# An antibody Fv against Regulator of microtubule dynamics protein 1

The starting design was an antibody Fv of 220 residues, set against a largely helical surface of Regulator of microtubule dynamics protein 1 from Strongyloidea. All structures and binding outcomes described here were computed, and none was measured in an experiment.

Target sequence, possibly a single domain of the protein: METTIKQFAVVEIGGGNDIGSSESISDPAILKRSPSPTERLGWLYRAALTCYNEGCSEDIESNRLHWLRKARDYALEAHELEPTDVEVLSLLCSSTGKLAEDSSSLDKVKYGFEFQKYLDRAIALRADSYEFLHMRGRFQYQVLFQSN

Starting design: VH: EVQLQESGPSLVKPSQTLSLTCSVTGDSVTSQLRSWIRKFPGNKLEYMGRIGFTGYLAYHPSLKSRISITRDTSKNQHYLQLSSVTTEDTATYYCANEDLDYWGEGTLVTVSA VL: DIVLTQSPATLSVTPGDSVSLSCRASQSVSLLLHWYQQKSHESPRLLIKYVSTLASGIPSRFSGSGSGTDFTLSINSVETEDFGMYFCQQSMLPIGTFGGGTKLEIK

This is the structural model for those sequences.
């Protein structure tokens, strides 16, 4: 668990198809300079989005969960930096929601509660968002019919 | 079932460092953001600071020069240190989870000569 | 640095009365406003989250309303176990501030 920054740097460089953007997503902490909060937020969001997209395209479940957990971790740090950033919350909800769908046992329950928590925050900021309200409806249906 | 319990000294002398421990049971200390809050005589609450899932810290601006929040994942604990205390730091100290929907029992710390 | 101003500071009532407690924010907190109750020698207890959603186990006589900068906690027919301190809290910023509190006491 002590390799997140290094693994992210390797992942972003080895991301393959995103040729022109790899330098813009390098971890500022690795670059031996003090990043501004805005620079770190931007880096974390792009890292989370990249990991999320990699997870969504991954056919092998264990690899998919690995990428989705990284996406969640980066999005969560971004959310802690800027709690009212709705784009970060959207990505955090998507990552935890997909982790809840694809995980088993205690992890499924854990990610389901996280998803609901972050979705509540998103709706509190954007109460009329069709996207967030749709996420809530789909999740409540799954909980009602799968936990009974 | 999640439980939070504060522990530490009940009496600290001025100019010393106040050190408190929050023990988490029934959940991992890293599973969510963990917070420290204090209640002064006179029933005023102050959110002191928090440690996030990844270790990211946020502190109340008035405490930033004196506060340190840390954790030890192997012991499933997080810690509050407040340096250079004065009698104005006399309060009941609580740890709480991310949404402040669950709180420890609190521990009264008196700062007195 | 968002300041939450609660009023009144003290509210003296008889059980059975209905009451409203006010919380005003120095700038908009959207719907990120929460209410806590604290009785003597107890830890704070979450009553209402996101302005109007009752926390688990909270009686329906409690309700909340408002948005932006003006918020209200209402208690319909106060019961003897309701006396104590009430605090609002915002979660708009990383360090969520508390209001100064309203003491609900028996007349």
């Amino acid at each position: 668990m002590e390799t997140t920054i290094k693994q992210f740097a390797v992942v972003e460089i080895g991301g393959g198809n995103d040729i022109g953007s790899s330098e813009s997503i390098s971890d500022p902490a690795i670059l031996k300079r003090s990043p501004s909060p805005t620079e770190r937020l931007g880096w974390l969001y792009r890292a989370a989005l990249t990991c999320y997209n990699e997870g969504c395209s991954e056919d092998i479940e264990s690899n998919r969960l690995h990428w989705l957990r990284k996406a969640r971790d980066y999005a969560l740090e971004a959310h802690e930096l800027e709690p009212t950033d709705v784009e970060v919350l959207s990505l955090l909800c998507s990552s935890t929601g997909k982790l809840a769908e694809d995980s088993s046992s205690l992890d499924k329950v854990k990610y389901g509660f996280e998803f609901q928590k972050y979705l509540d925050r998103a709706i509190a900021l954007r109460a009329d968002s069709y996207e967030f309200l749709h996420m809530r409806g789909r999740f409540q249906y799954q909980v009602l019919f799968q936990s009974n | 079932e999640v439980q939070l319990q504060e522990s530490g000294p009940s009496l600290v002398k001025p100019s010393q460092t106040l050190s408190l421990t929050c023990s988490v049971t029934g959940d991992s200390v890293t599973s969510q953001l963990r917070s420290w809050i204090r209640k002064f005589p006179g029933n005023k609450l102050e959110y002191m600071g928090r440690i996030g899932f990844t270790g990211y810290l946020a502190y109340h601006p008035s405490l930033k020069s004196r506060i340190s929040i840390t954790r030890d994942t192997s012991k499933n604990q997080h810690y509050l240190q407040l340096s250079s205390v004065t009698t104005e730091d006399t309060a009941t100290y609580y740890c709480a989870n991310e949404d402040l929907d669950y709180w420890g029992e609190g521990t009264l710390v008196t700062v007195s000569a | 640095d968002i300041v939450l101003t609660q009023s009144p500071a003290t509210l003296s009532v008889t059980p059975g009365d209905s009451v409203s407690l006010s919380c005003r924010a120095s700038q908009s907190v959207s719907l990120l406003l929460h209410w806590y109750q604290q009785k003597s020698h107890e830890s704070p207890r979450l009553l209402i989250k996101y302005v109007s959603t009752l926390a688990s186990g909270i009686p329906s006589r409690f309700s909340g309303s408002g948005s932006g900068t003006d918020f209200t906690l209402s208690i319909n027919s106060v019961e003897t176990e309701d006396f104590g301190m009430y605090f609002c809290q915002q979660s708009m910023l990383p360090i969520g501030t508390f209001g100064g509190g309203t003491k609900l006491e028996i007349k």

Binder residues carry H: for the heavy chain or L: for the light chain, and target residues have no prefix. Numbering is sequential along each chain and follows no antibody scheme.

In the starting model, CDR-H2 lay along the acidic stretch from D73 to L81. In CDR-H3, H:E98 formed salt bridges with K117 and R121, and H:D99 with R121. CDR-L1 and CDR-L2 covered D120, R121, A124 and L125, while CDR-L3 reached loop residues P83 and T84. Each step mutated the template, meaning the best design up to that point.

## Step 1: H:Y56F and L:Y50I

H:Y56, in CDR-H2, rested against E80 and L81, and L:Y50, in CDR-L2, lay across D120, R121 and A124. For predicted binding, changing them to phenylalanine and isoleucine was strongly detrimental. The variant could not be placed reliably on the target, and the template was kept. The lost hydroxyl, the lost ring or both may have been responsible.

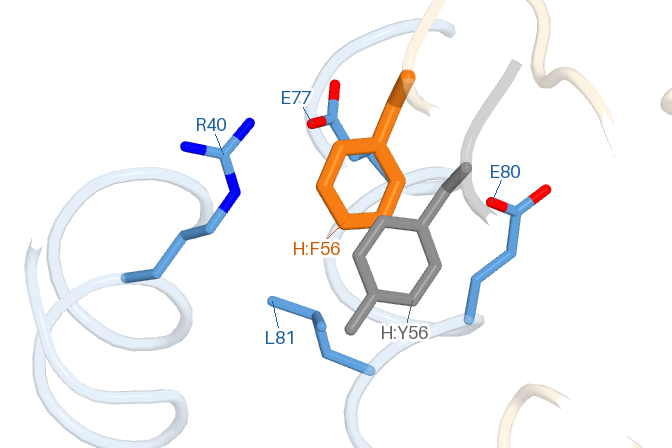
H:Y56F near R40, E77, E80 and L81, with the old side chain in gray, the new one in orange and target residues in blue. Throughout, dashed lines are the polar contacts of just the one model drawn; the text counts only contacts that most of the models share.

## Step 2: H:Y56K

Here only the tyrosine against E80 and L81 changed, becoming lysine. The mutation seemed to hurt modelled binding and was dropped. No dependable pose emerged. Although lysine might be expected to pair with a nearby glutamate, its charge apparently did not make up for the packing of the ring.

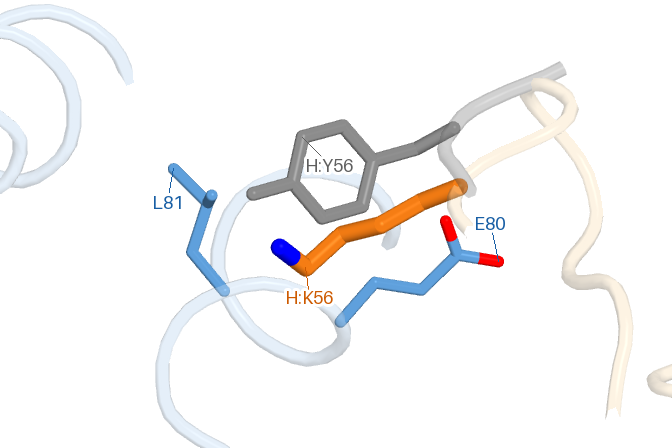
H:Y56K beside E80 and L81.

## Step 3: H:Y56N and L:Y50S

Small polar residues replaced both the tyrosine on E80 and L81 and the one on D120, R121 and A124. Introducing them brought a decline in predicted binding, so the template stood. The binding geometry was uncertain, but a loss of buried surface at either site is a reasonable explanation.

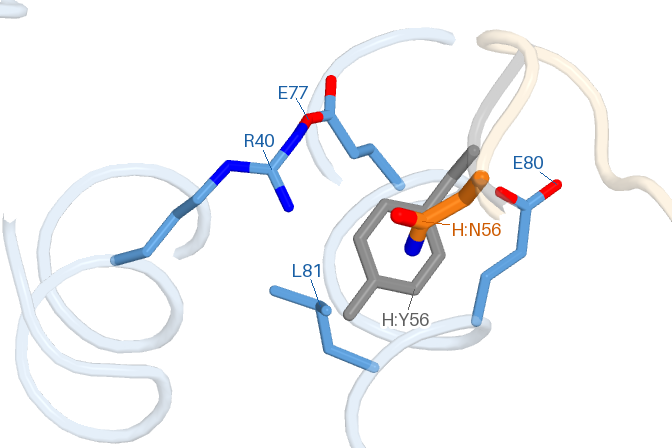
H:Y56N with R40, E77, E80 and L81.

## Step 4: H:G52Y

H:G52, a CDR-H2 glycine that only grazed E80, became tyrosine. The computed interface was plausibly far less stable afterward, and the mutation was discarded. No trustworthy pose showed why. Glycine fits tight spaces and permits unusual backbone angles, so the ring may have crowded the interface or distorted the loop.

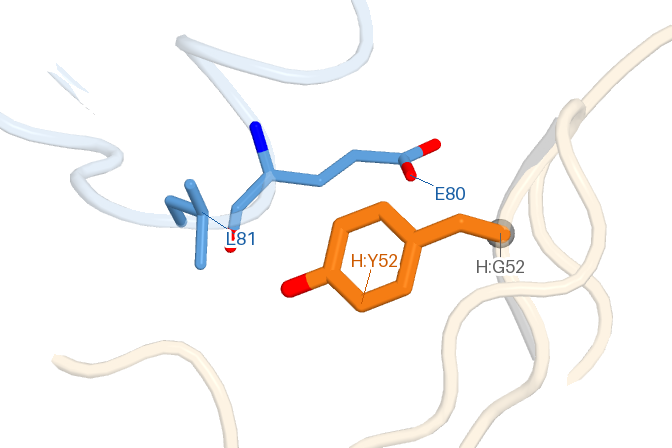
H:G52Y near E80 and L81, with the variant overlaid on the template's pose.

## Step 5: H:R50Y and L:L32I

H:R50, in CDR-H2, donated a hydrogen bond to the backbone of E80, and L:L32, in CDR-L1, sat against A124 and L125. Changing them to tyrosine and isoleucine was predicted to be highly detrimental to binding, and neither was retained. The complex was too uncertain to read. Tyrosine may have failed to stand in for arginine, or the branching of isoleucine may have spoiled a close fit.

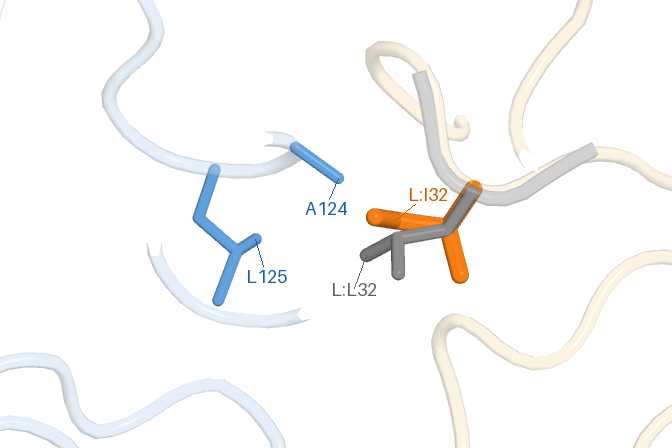
L:L32I near A124 and L125, with the variant overlaid on the template's pose.

## Step 6: H:G52Q and H:T54N

Amide side chains replaced the glycine beside E80 and the CDR-H2 threonine that leaned on E77. The pair appeared to hurt predicted binding badly and was set aside, with no settled pose. This agreed with a need for glycine at H:52, although the threonine mutation could also have contributed.

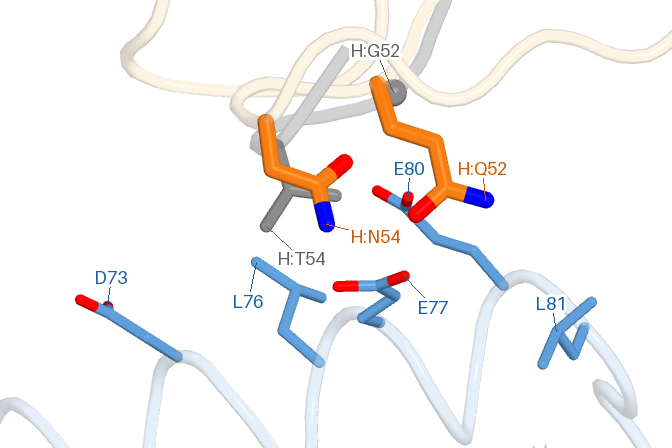
H:T54N and H:G52Q near D73, L76, E77, E80 and L81, with the variant overlaid on the template's pose.

## Step 7: H:R50N and L:L31Y

The arginine bonded to the E80 backbone became asparagine, and the CDR-L1 leucine on A124 became tyrosine. The result was a steep decline in computed binding, and the template was unchanged. No reliable placement was found. Asparagine may have been too short or tyrosine too bulky, but neither was tested alone.

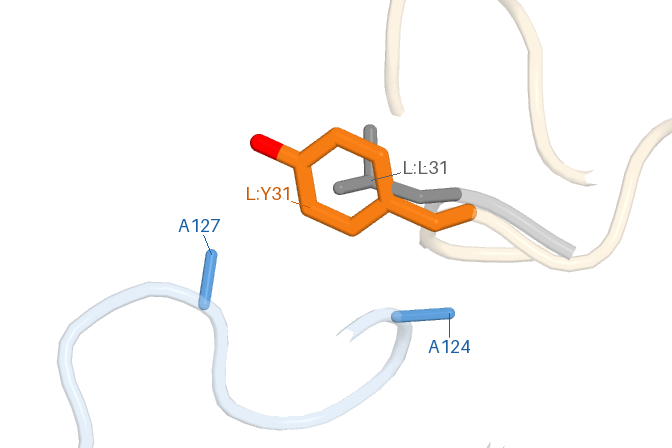
L:L31Y near A124 and A127, with the variant overlaid on the template's pose.

## Step 8: H:S31F and H:Y56R

H:S31, in CDR-H1, lightly brushed R72 and E114 and became phenylalanine, while the tyrosine on E80 and L81 became arginine. The modelled interface looked much less stable, and the variant, which had no convincing pose, was dropped. As with lysine, a charged side chain may have suited H:56 poorly, though the added bulk at H:31 confounded the comparison.

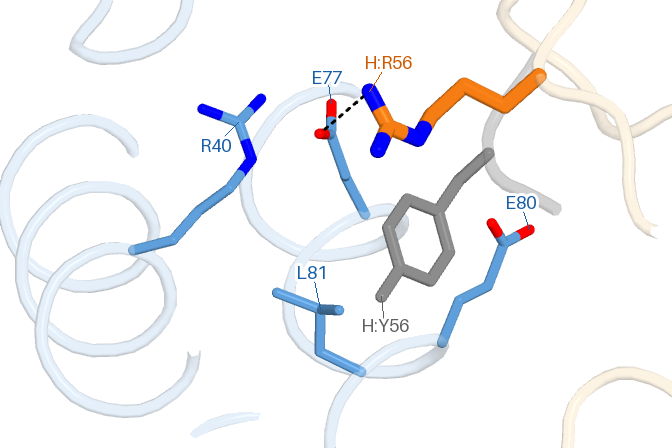
H:Y56R with R40, E77, E80 and L81.

## Step 9: L:S30K and L:P94S

L:S30, in CDR-L1, was hydrogen-bonded to the backbone of A124, and L:P94, in CDR-L3, lay against P83. As far as predicted binding went, lysine and serine at these positions were beneficial, and the variant became the template.

L:K30 packed against L125 but brought its positive charge close to R126, while L:S94 scarcely reached P83. The contacts did not clearly explain the gain. The aliphatic stem of lysine may have helped, as may a CDR-L3 freed from proline's constraint.

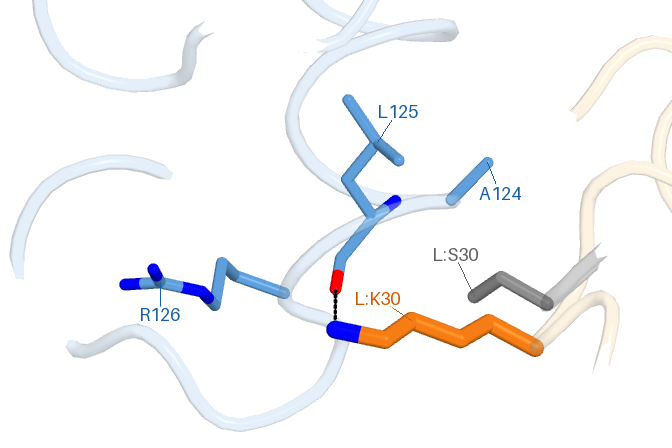
L:S30K beside A124, L125 and R126.

## Step 10: L:M92Y

L:M92, in CDR-L3, now rested on L125. Its mutation to tyrosine seemed to help modelled binding and was carried forward. The ring contacted both T84 and L125, and L:K30 no longer sat close to R126. A broad, rigid side chain probably bridged the target's loop and helix better than methionine, perhaps with some relief of charge repulsion.

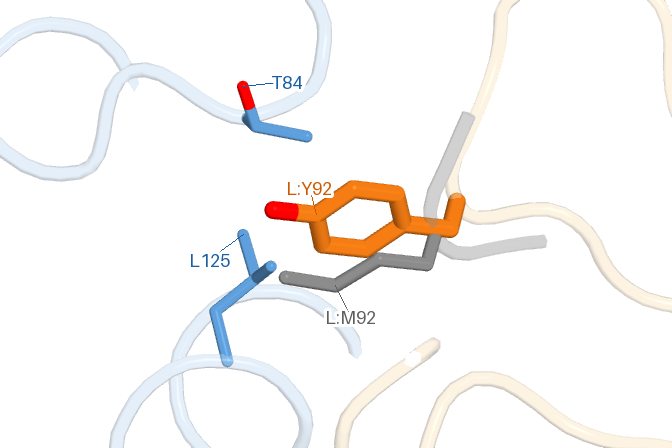
L:M92Y with T84 and L125.

## Step 11: H:F53Q

H:F53, in CDR-H2, lay against D73 and L76, with its backbone hydrogen-bonded to E80. Introducing glutamine gave an improvement in predicted binding and a new template.

H:Q53 kept the L76 contact and the backbone bond, and added a hydrogen bond to R72. Next door, H:T54 gained packing against L76 and bonds to E80 through both backbone and side chain, although H:D99 lost contact with K117. An amide likely suited this charged surface better than a phenyl ring and let the loop settle closer.

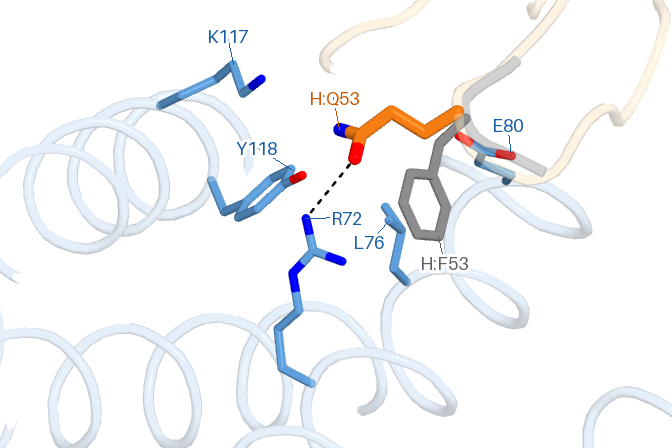
H:F53Q near R72, L76, E80, K117 and Y118, with the old binder overlaid on the new pose.

## Step 12: L:L31M

L:L31 touched A124 and shared a backbone-to-backbone hydrogen bond with it. With methionine there, the computed interface was plausibly as stable as before, and the template kept leucine. Both interactions persisted, suggesting that either of these similarly sized nonpolar residues could serve.

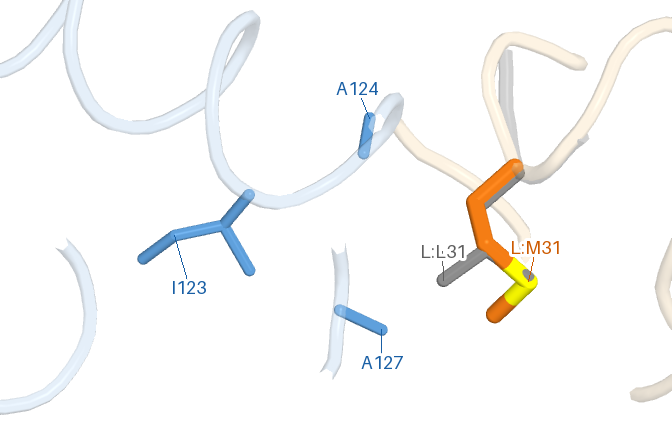
L:L31M beside I123, A124 and A127.

## Step 13: H:Y59R

H:Y59, in CDR-H2, had no lasting contact with the target. For predicted binding, its mutation to arginine was roughly neutral, and it was not adopted. Arginine made no lasting contact either, which probably explains why the added charge mattered so little.

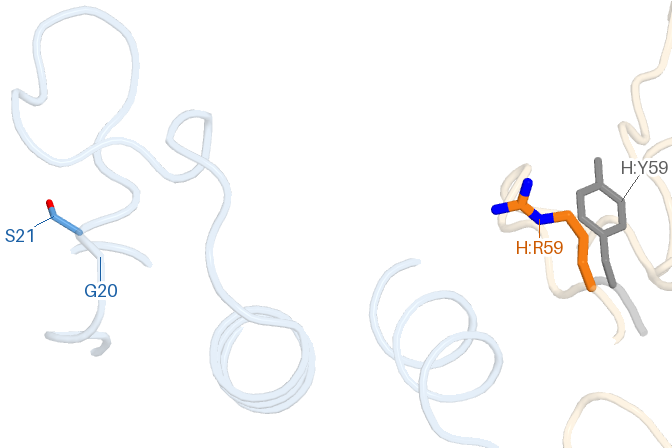
H:Y59R with target residues G20 and S21.

## Step 14: L:L31V and L:Y50F

Valine replaced the leucine that touched and bonded to A124, and phenylalanine replaced the tyrosine across D120, R121 and A124. Together they appeared to hurt modelled binding severely, and the template was kept.

Both residues retained their packing partners, and H:R50 regained a bond to the E80 backbone that the template lacked. However, the backbone bond between L:31 and A124 disappeared. Beta-branched valine may have shifted the main chain where methionine had not, but the missing hydroxyl at L:50 could also have mattered.

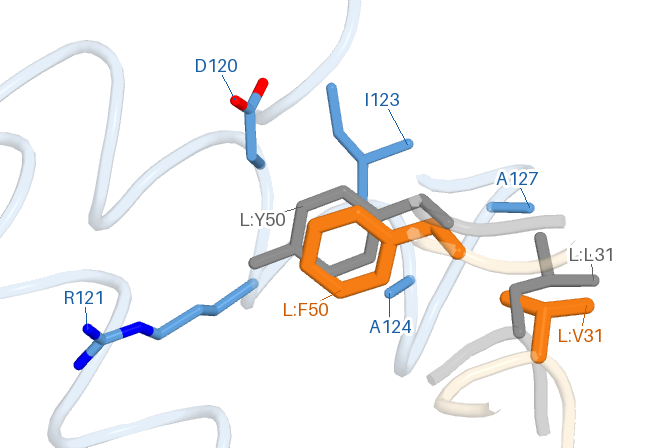
L:Y50F and L:L31V with D120, R121, I123, A124 and A127.

## Step 15: H:G55K and H:Y56I

H:G55, in CDR-H2, which just reached E80, became lysine, and the tyrosine on E80 and L81 became isoleucine. The pair brought an improvement in predicted binding, and both entered the template.

H:I56 packed against E77 as well as E80 and L81, whereas H:K55 still only grazed E80. A compact nonpolar residue may have fitted the helix more closely, and lysine may have added a longer-range attraction to the acidic patch. Their contributions were not separated.

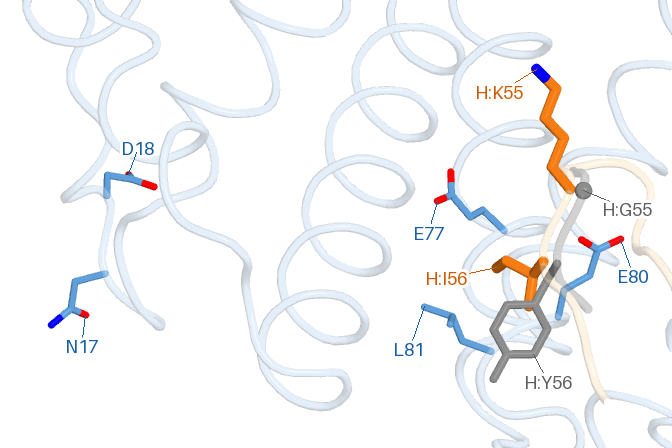
H:Y56I and H:G55K with N17, D18, E77, E80 and L81.

## The resulting design

The best design came from step 15 and carried H:F53Q, H:G55K, H:Y56I, L:S30K, L:M92Y and L:P94S. Its interface was modelled with confidence, and its predicted binding was far better than that of the start.

Final design: VH: EVQLQESGPSLVKPSQTLSLTCSVTGDSVTSQLRSWIRKFPGNKLEYMGRIGQTKILAYHPSLKSRISITRDTSKNQHYLQLSSVTTEDTATYYCANEDLDYWGEGTLVTVSA VL: DIVLTQSPATLSVTPGDSVSLSCRASQSVKLLLHWYQQKSHESPRLLIKYVSTLASGIPSRFSGSGSGTDFTLSINSVETEDFGMYFCQQSYLSIGTFGGGTKLEIK

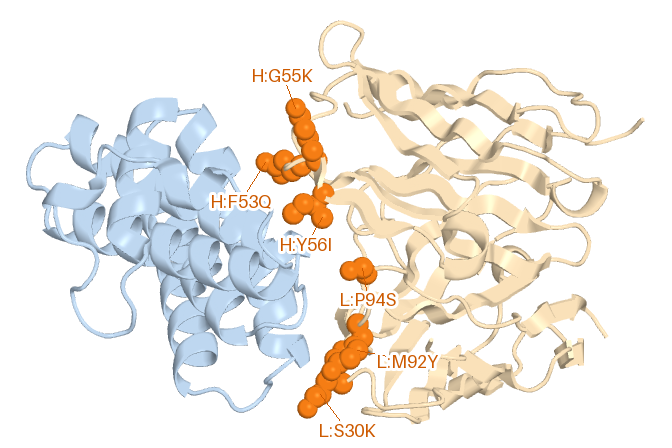
The whole final complex, with the target in pale blue, the binder in pale orange and side chains that differ from the start as orange spheres.

## What the target wants from a binder

Along R72 to L81, the predictions favored hydrogen bonding combined with close packing: glutamine at H:53 reaching R72, threonine at H:54 bonded to E80, and isoleucine at H:56, introduced alongside lysine at H:55. Acidic H:E98 and H:D99 paired with the basic patch of K117 and R121, though neither was varied.

Around A124 and L125, they favored nonpolar contact from the lysine stem at L:30 (introduced with serine at L:94), leucine or methionine at L:31 with its backbone bond intact, and leucine at L:32. Tyrosines flanked this patch, L:Y50 extending over D120 and R121 and L:Y92 bridging to T84.

The predictions disfavored bulk at H:52 and lysine at H:56. Every variant that replaced H:R50 or L:Y50 also fared worse, but always with a second mutation, so keeping those residues is a precaution rather than a demonstrated requirement.